# Designing a nanobody against RlpA

A surface that mixes nonpolar side chains, charges and exposed backbone poses a chemical problem: a binder must cover the greasy parts without leaving polar groups stranded. Here that surface belongs to RlpA, a probable endolytic peptidoglycan transglycosylase from an Acidobacteriota bacterium. All structures and binding changes below come from a predictive model, not from experiments.

Target: MVGIGLVLSATIPTVYAAQQVAGHPSVLDTQIGDATLYAARFEGRKTASGLIFEGDKAMAAHRTYPFGTVVRVTYLRNRRSVTVVIVDRGPYGKNRQEGAIIDLSPVAAKRLGMLRVGQARVKLEVLAWGNGKYLN

Starting nanobody: QVQLQESGGGLVQAGGSLRLSCAASGSLSSFVSMGWYRQAPGKQRELVAVIIYDVALYADSVKGRFTISRDNAKNTVYLQMDSLRPEDTAVYYCNARSWRDPNVNYWGQGTQVTVSS

The two are predicted to dock like this:
């Protein structure tokens, strides 16, 4: 299996020189799909990275992105964005079958304006890959 | 090119507190992550705490006792260490990764923290 196969499909010239925020590189990978919200019962539970889930932090779950990966999430309907860190695996099960590609903490979902609806069509943009050193 | 300078280490009694500082030679917005590692004699360097973008992460051994924070105006990252234990004795190193070269780690020279019982 080629590492993160979706990276290979991103051959567009996203390497243009314009920085979107000072010090950020160009976008390294892009996905479109649905975001869902972490349930309240996950507060304080250990995530797949070994880190504790905290709903007031901009934490997220993704099936394949390395832990520590920094992702900008844009809600396509309202164009709001939030930047999150991947700390967990998922979504799985029914949410995956319905098109979810990322689970967001409550604070991240609130910043996007998706807290009420609980599921939103989003664009993911990888800003930096995780390096694995943050796993315990 | 990136220079990190730690300060604030020293000797403290168990149960006490220290605050470490890491001053960076440039804007903190240029870093994807900044954090603290520690190394005790004869041990491997281990993660203590890191801020990745806007999210603080902690090793299990320090969670609830240590707090990482940053002051962008001063280009400084802090580690507040409360309820210190003798096993926290180590050299503490500041670490950073820039957005420009995210595979390259920058390290400070280290600051000694000694916790006596």
């Amino acid at each position: 299996m080629v590492g993160i196969g979706l990276v290979l499909s991103a051959t567009i010239p996203t390497v243009y020189a314009a920085q979107q925020v000072a010090g950020h590189p160009s976008v390294l990978d892009t996905q479109i799909g649905d975001a869902t919200l972490y349930a309240a019962r996950f507060e304080g539970r250990k995530t797949a990275s070994g880190l504790i889930f905290e709903g007031d932090k901009a934490m997220a779950a993704h099936r394949t992105y390395p832990f520590g990966t920094v992702v900008r999430v844009t809600y396509l309907r309202n164009r709001r964005s939030v930047t999150v860190v991947i700390v967990d695996r998922g979504p799985y099960g029914k949410n995956r079958q319905e098109g979810a590609i990322i689970d967001l903490s409550p604070v991240a979902a609130k910043r996007l304006g998706m807290l009420r609806v609980g599921q939103a069509r989003v664009k993911l943009e990888v800003l930096a890959w995780g390096n694995g050193k943050y796993l315990n | 090119q990136v220079q990190l300078q730690e300060s604030g280490g020293g000797l403290v009694q168990a149960g006490g507190s220290l605050r470490l500082s890491c001053a960076a030679s440039g804007s903190l917005s240029s870093f994807v992550s900044m954090g603290w590692y520690r190394q005790a004699p004869g041990k491997q360097r281990e993660l203590v705490a890191v801020i990745i973008y806007d999210v603080a992460l902690y090793a299990d051994s320090v969670k609830g006792r240590f707090t990482i924070s940053r002051d962008n105006a001063k280009n400084t990252v802090y580690l507040q260490m409360d309820s210190l234990r003798p096993e926290d004795t180590a050299v503490y190193y500041c670490n950073a990764r820039s957005w420009r070269d995210p595979n390259v780690n920058y390290w400070g020279q280290g600051t000694q923290v000694t916790v006596s019982s």

Both chains are numbered sequentially, without an antibody numbering scheme. Mutations are always in the binder, and each round is compared with the baseline, the best design so far.

1. What does V32L/Y53F do to the starting design? Predicted affinity falls sharply. In CDR1, V32 only grazes target V70 and A128, while Y53 in CDR2 rests against target V70 and T83. The variant adds bulk at 32 and removes a hydroxyl at 53, but the model cannot place it reliably, so the contacts offer no explanation.

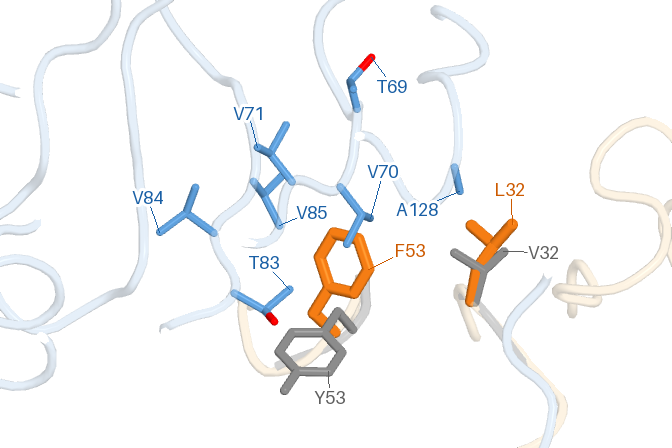
V32L/Y53F laid onto the earlier pose near target V70, T83 and A128, with old side chains gray, new ones orange and target residues blue. The close-ups each come from a single predicted structure, whose polar contacts are dashed; the discussion ignores those that don't recur across predictions.

2. How does L57A in CDR2 fare? It is strongly favored by the calculation and becomes the baseline. Leucine touches target L51 and V87; alanine keeps only L51. The binder shifts, bringing its V50 against target L51 and its D60 against target I52, while its Y58 forms a backbone hydrogen bond with that isoleucine. The smaller side chain probably lets CDR2 settle against the target strand.

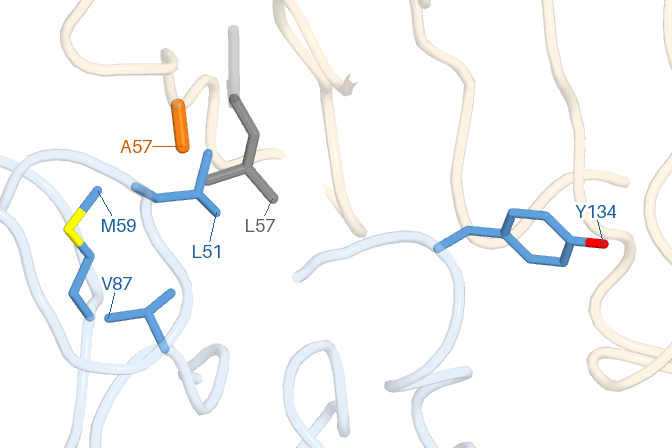
L57A beside target L51, M59 and V87.

3. What follows from S29L/Y53L? The pair outperforms in silico and is carried forward. In a different pose, L29 lies against target A22 and hydrogen-bonds to it backbone to backbone, where serine had no lasting contact. L53 trades target V70 and T83 for T83, V84 and V85, a largely nonpolar stretch that plausibly suits leucine. Neither mutation can be credited alone.

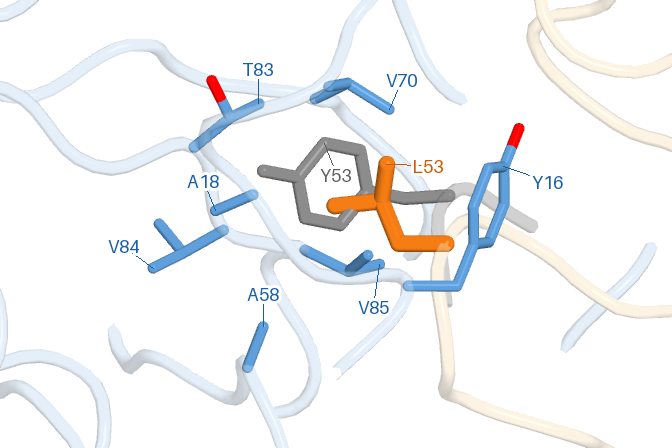
Y53L near target T83, V84 and V85, with the old binder laid onto the new pose.

4. What is the effect of L29P/N95Q? It is expected to reduce affinity, so the baseline stands. Proline, which has no backbone NH, loses the hydrogen bond and packing with target A22. In CDR3, Q95 gives up asparagine's faint contact with target Y134. As the pose shifts, L53 reaches target V70, but V32 and W99 leave target A128. These losses may together account for the drop.

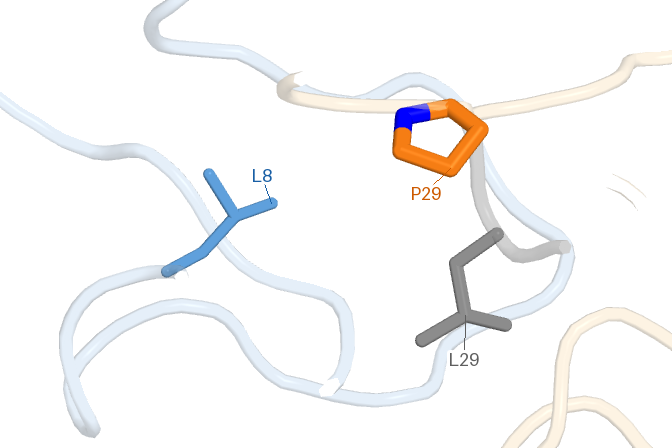
L29P with target L8, the old binder laid onto the new pose.

5. How does L53Y/Y58R compare? This variant is more likely to bind, by the model, and becomes the baseline. Y53 returns to target V70 and T83. Where Y58 had lost steady contact, R58 makes the backbone hydrogen bond to target I52 and a salt bridge to target E54, a natural partner for arginine. The shifted binder gains packing on target L51, A58 and L135 but releases A22, K57 and A128 from its L29, D54 and V32, respectively. The two mutations share the credit.

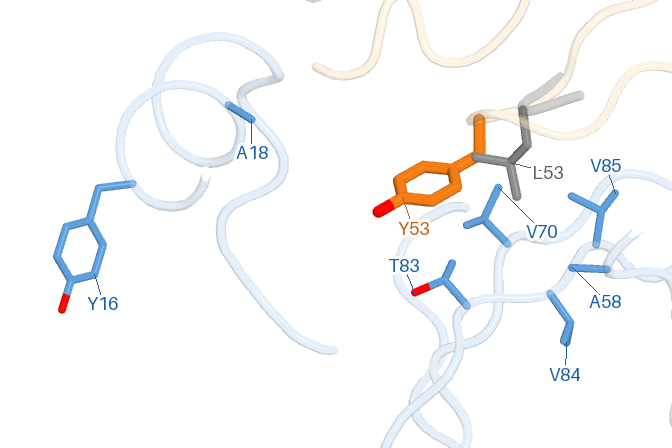
L53Y near target V70, T83 and V85.

6. What happens with L29M/R97K? It underperforms badly in silico and is dropped. Neither residue at 29 holds the target. In CDR3, R97 hydrogen-bonds to the backbone of target W129 and lies against N131, whereas lysine merely brushes N131 in a shifted pose. Since the charge is unchanged, arginine's reach and hydrogen-bonding geometry may be what matters.

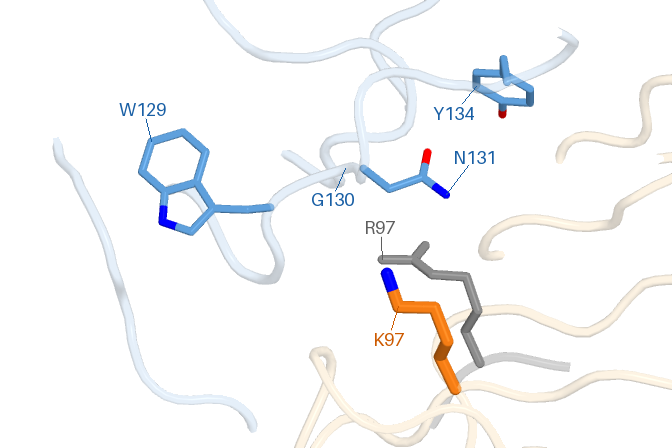
R97K near target W129, G130 and N131.

7. Where does L29K/Y53L lead? Predicted affinity falls steeply, and the baseline stays. K29 finds no partner, and L53 again covers target T83, V84 and V85. The binder shifts, gaining contacts through V32 and D54 but losing those of L47, V50 and V55 with target L135, L51 and A58, respectively. Leucine at 53 was part of a gain in round 3, so its value probably depends on the surrounding sequence and pose.

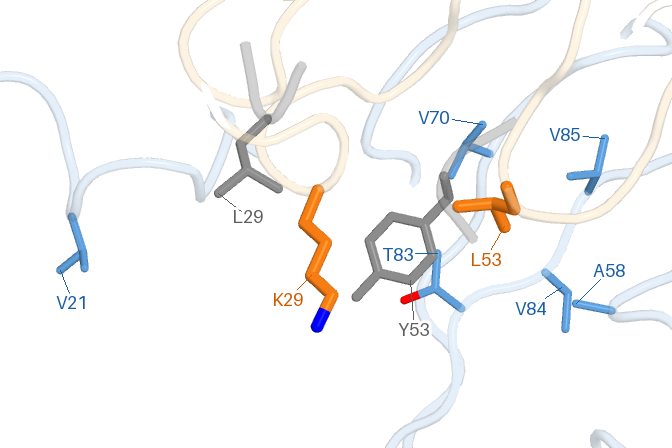
L29K/Y53L near target V21, T83, V84 and V85.

8. What does the model make of I52W/A56Q in CDR2? It strongly disfavors the pair, which is discarded. Binder I52 sits against target V85 and Y134; tryptophan instead meets target S49, L51, F67, G68 and V87 in a different pose. Q56 loses alanine's light touch on target K57 and M59. The large ring may not fit the original arrangement, and its new neighbors evidently do not compensate.

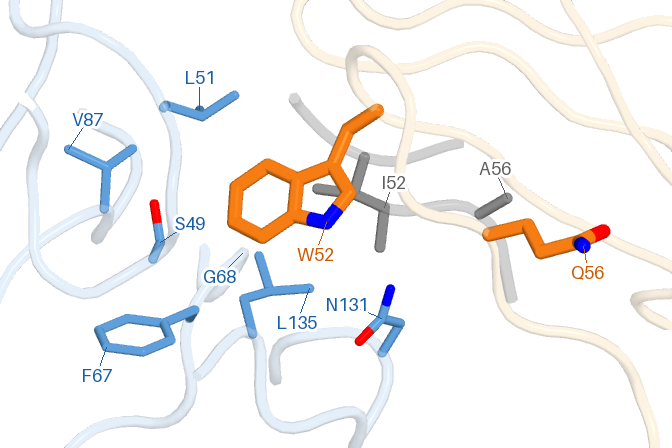
I52W/A56Q near target L51, F67 and V87, with the old binder laid onto the new pose.

9. How does Y53Q/V55Y perform? It is much less likely to bind, by the model, and is not kept. Y53 leaves target V70 and T83, while V55 leaves target A58, M59 and V85. In a new pose, Q53 hydrogen-bonds to target E54 and the I52 backbone, and Y55 to the backbone of target G50. These bonds seem a poor exchange for the original nonpolar packing.

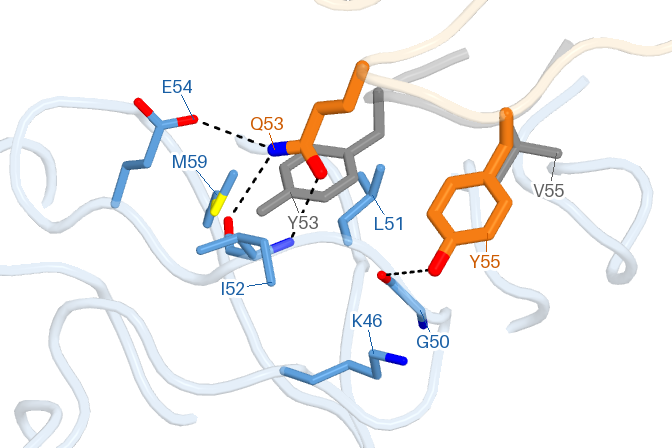
Y53Q/V55Y near target G50, L51, I52 and E54, with the old binder laid onto the new pose.

10. What about L29Q alone? Predicted affinity is essentially unchanged, and the baseline keeps leucine. Neither side chain makes lasting contact with the target, which suggests that position 29 contributes little in this pose.

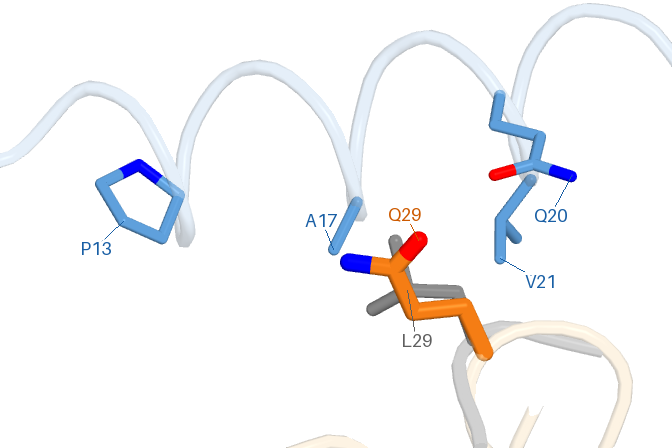
L29Q near target A17, Q20 and V21.

11. What comes of V50W/A57K? It is expected to reduce affinity greatly and is set aside. Binder V50 and A57 both rest on target L51. The variant has no reliable pose to inspect, but crowding is plausible, since both replacements are much larger and round 2 favored shrinking residue 57.

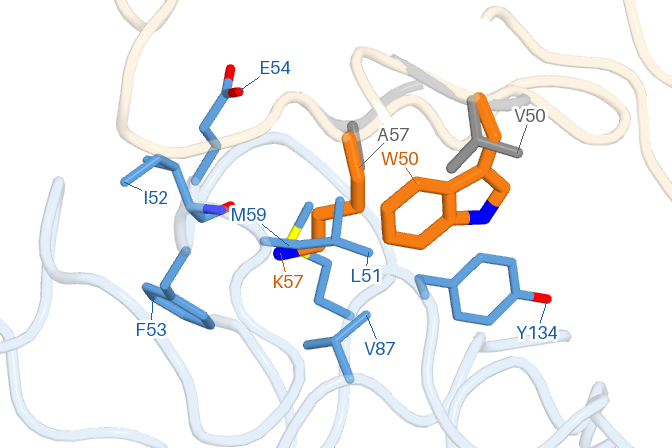
V50W/A57K laid onto the earlier pose near target L51, I52 and M59.

12. What changes with I52Y/R97G? Predicted affinity falls, leaving the baseline in place. Y52 keeps target V85 but swaps Y134 for G68. Glycine gives up arginine's hold on target W129 and N131, although binder P102 now touches W129. The result echoes rounds 6 and 8 without separating the two positions.

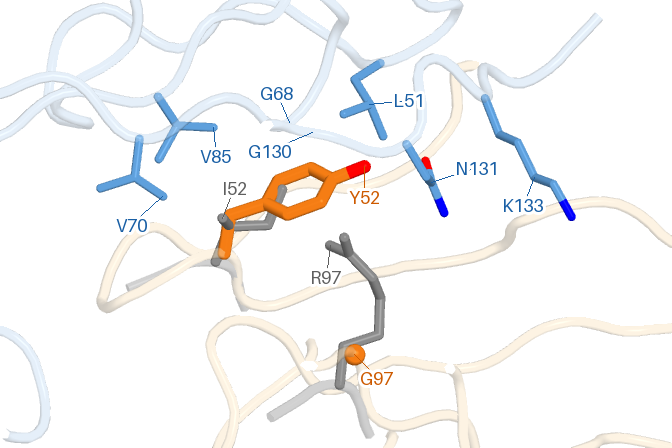
I52Y/R97G near target G68, V85 and N131.

13. How does L29F/R58Y turn out? It underperforms in silico and is not adopted. F29 makes no steady contact. Y58 keeps the backbone hydrogen bond to target I52 but cannot form a salt bridge with target E54. In the shifted pose, binder K63 takes over that bridge and leaves target G44, while D60 leaves target K46. Given round 10, losing arginine is the likelier cause.

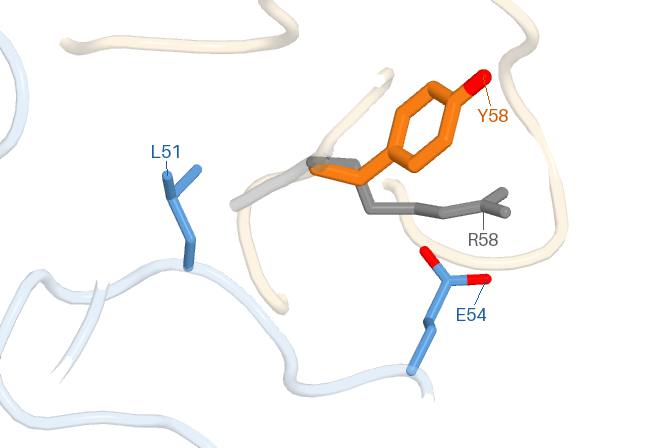
R58Y near target L51 and E54.

14. What does L29S/V55I bring? The calculation disfavors it, so the baseline holds. Residue 29 remains out of contact. Isoleucine keeps valine's packing on target A58 and V85 but loses M59, suggesting a snug site where one extra carbon disturbs the fit.

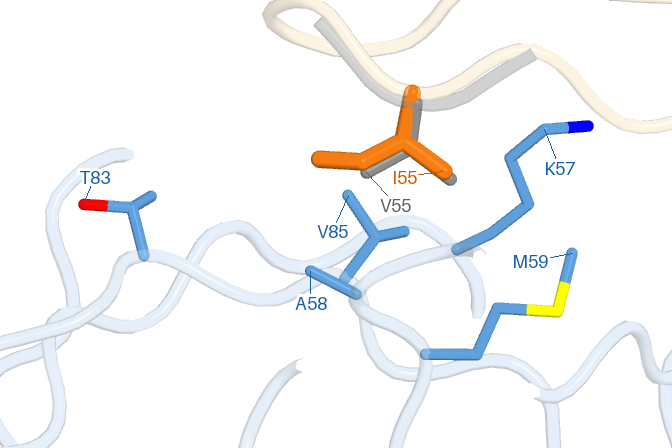
V55I near target A58, M59 and V85.

15. What results from R58M/A59Y? Predicted affinity falls a long way, and the baseline remains. Uncharged M58 keeps the backbone bond to target I52 but loses the bridge to E54. Where A59 only skimmed the target, tyrosine presses on target G50 and L51 and hydrogen-bonds to the S49 backbone, while binder K63 loses its packing on target G44. The missing charge, the added bulk or both may be responsible.

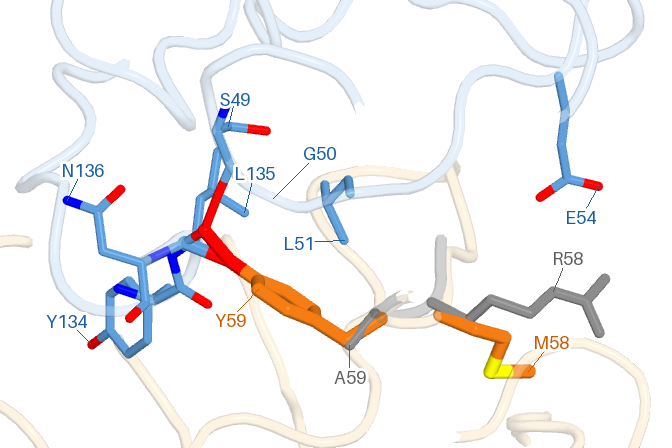
R58M/A59Y near target S49, G50, L51 and E54.

The best design is the round 5 baseline, S29L/L57A/Y58R relative to the start. Its modelled interface is confident, and it far outperforms the starting nanobody in silico.

Final nanobody: QVQLQESGGGLVQAGGSLRLSCAASGSLLSFVSMGWYRQAPGKQRELVAVIIYDVAARADSVKGRFTISRDNAKNTVYLQMDSLRPEDTAVYYCNARSWRDPNVNYWGQGTQVTVSS

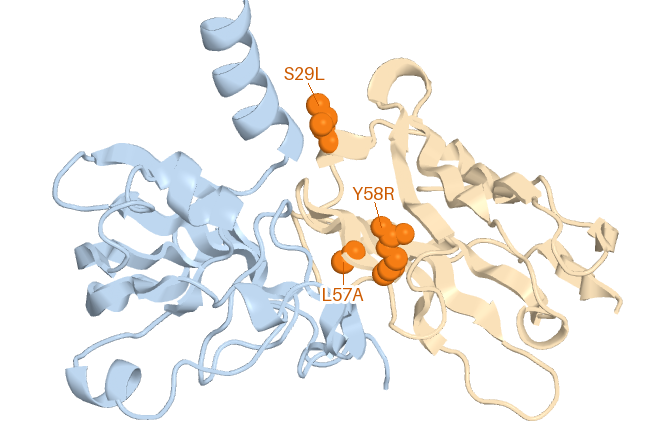
The final complex, with the target pale blue, the binder pale orange and side chains that differ from the start as orange spheres.

The predictions favor a closely fitted CDR2. Compact V50 and A57 share target L51, binder I52 meets target V85 and Y134, Y53 covers target V70 and T83, and V55 fits against target A58, M59 and V85. Alanine at 57 is the only gain isolated by a single mutation. At 58, the predictions favor arginine, which pairs with target E54 while its backbone bonds to target I52.

Around this core, framework L47 meets target Y134 and L135, and binder D60 and K63 hydrogen-bond to the backbone of target G50 and G44. In CDR3, R97 reaches the target W129 backbone and W99 covers target L127 and A128. Position 29 appears to matter little in the final pose. The calculations argue against extra bulk at 50, 52, 55, 57 and 59, and against replacing either R58 or R97, though most of that evidence comes from paired mutations.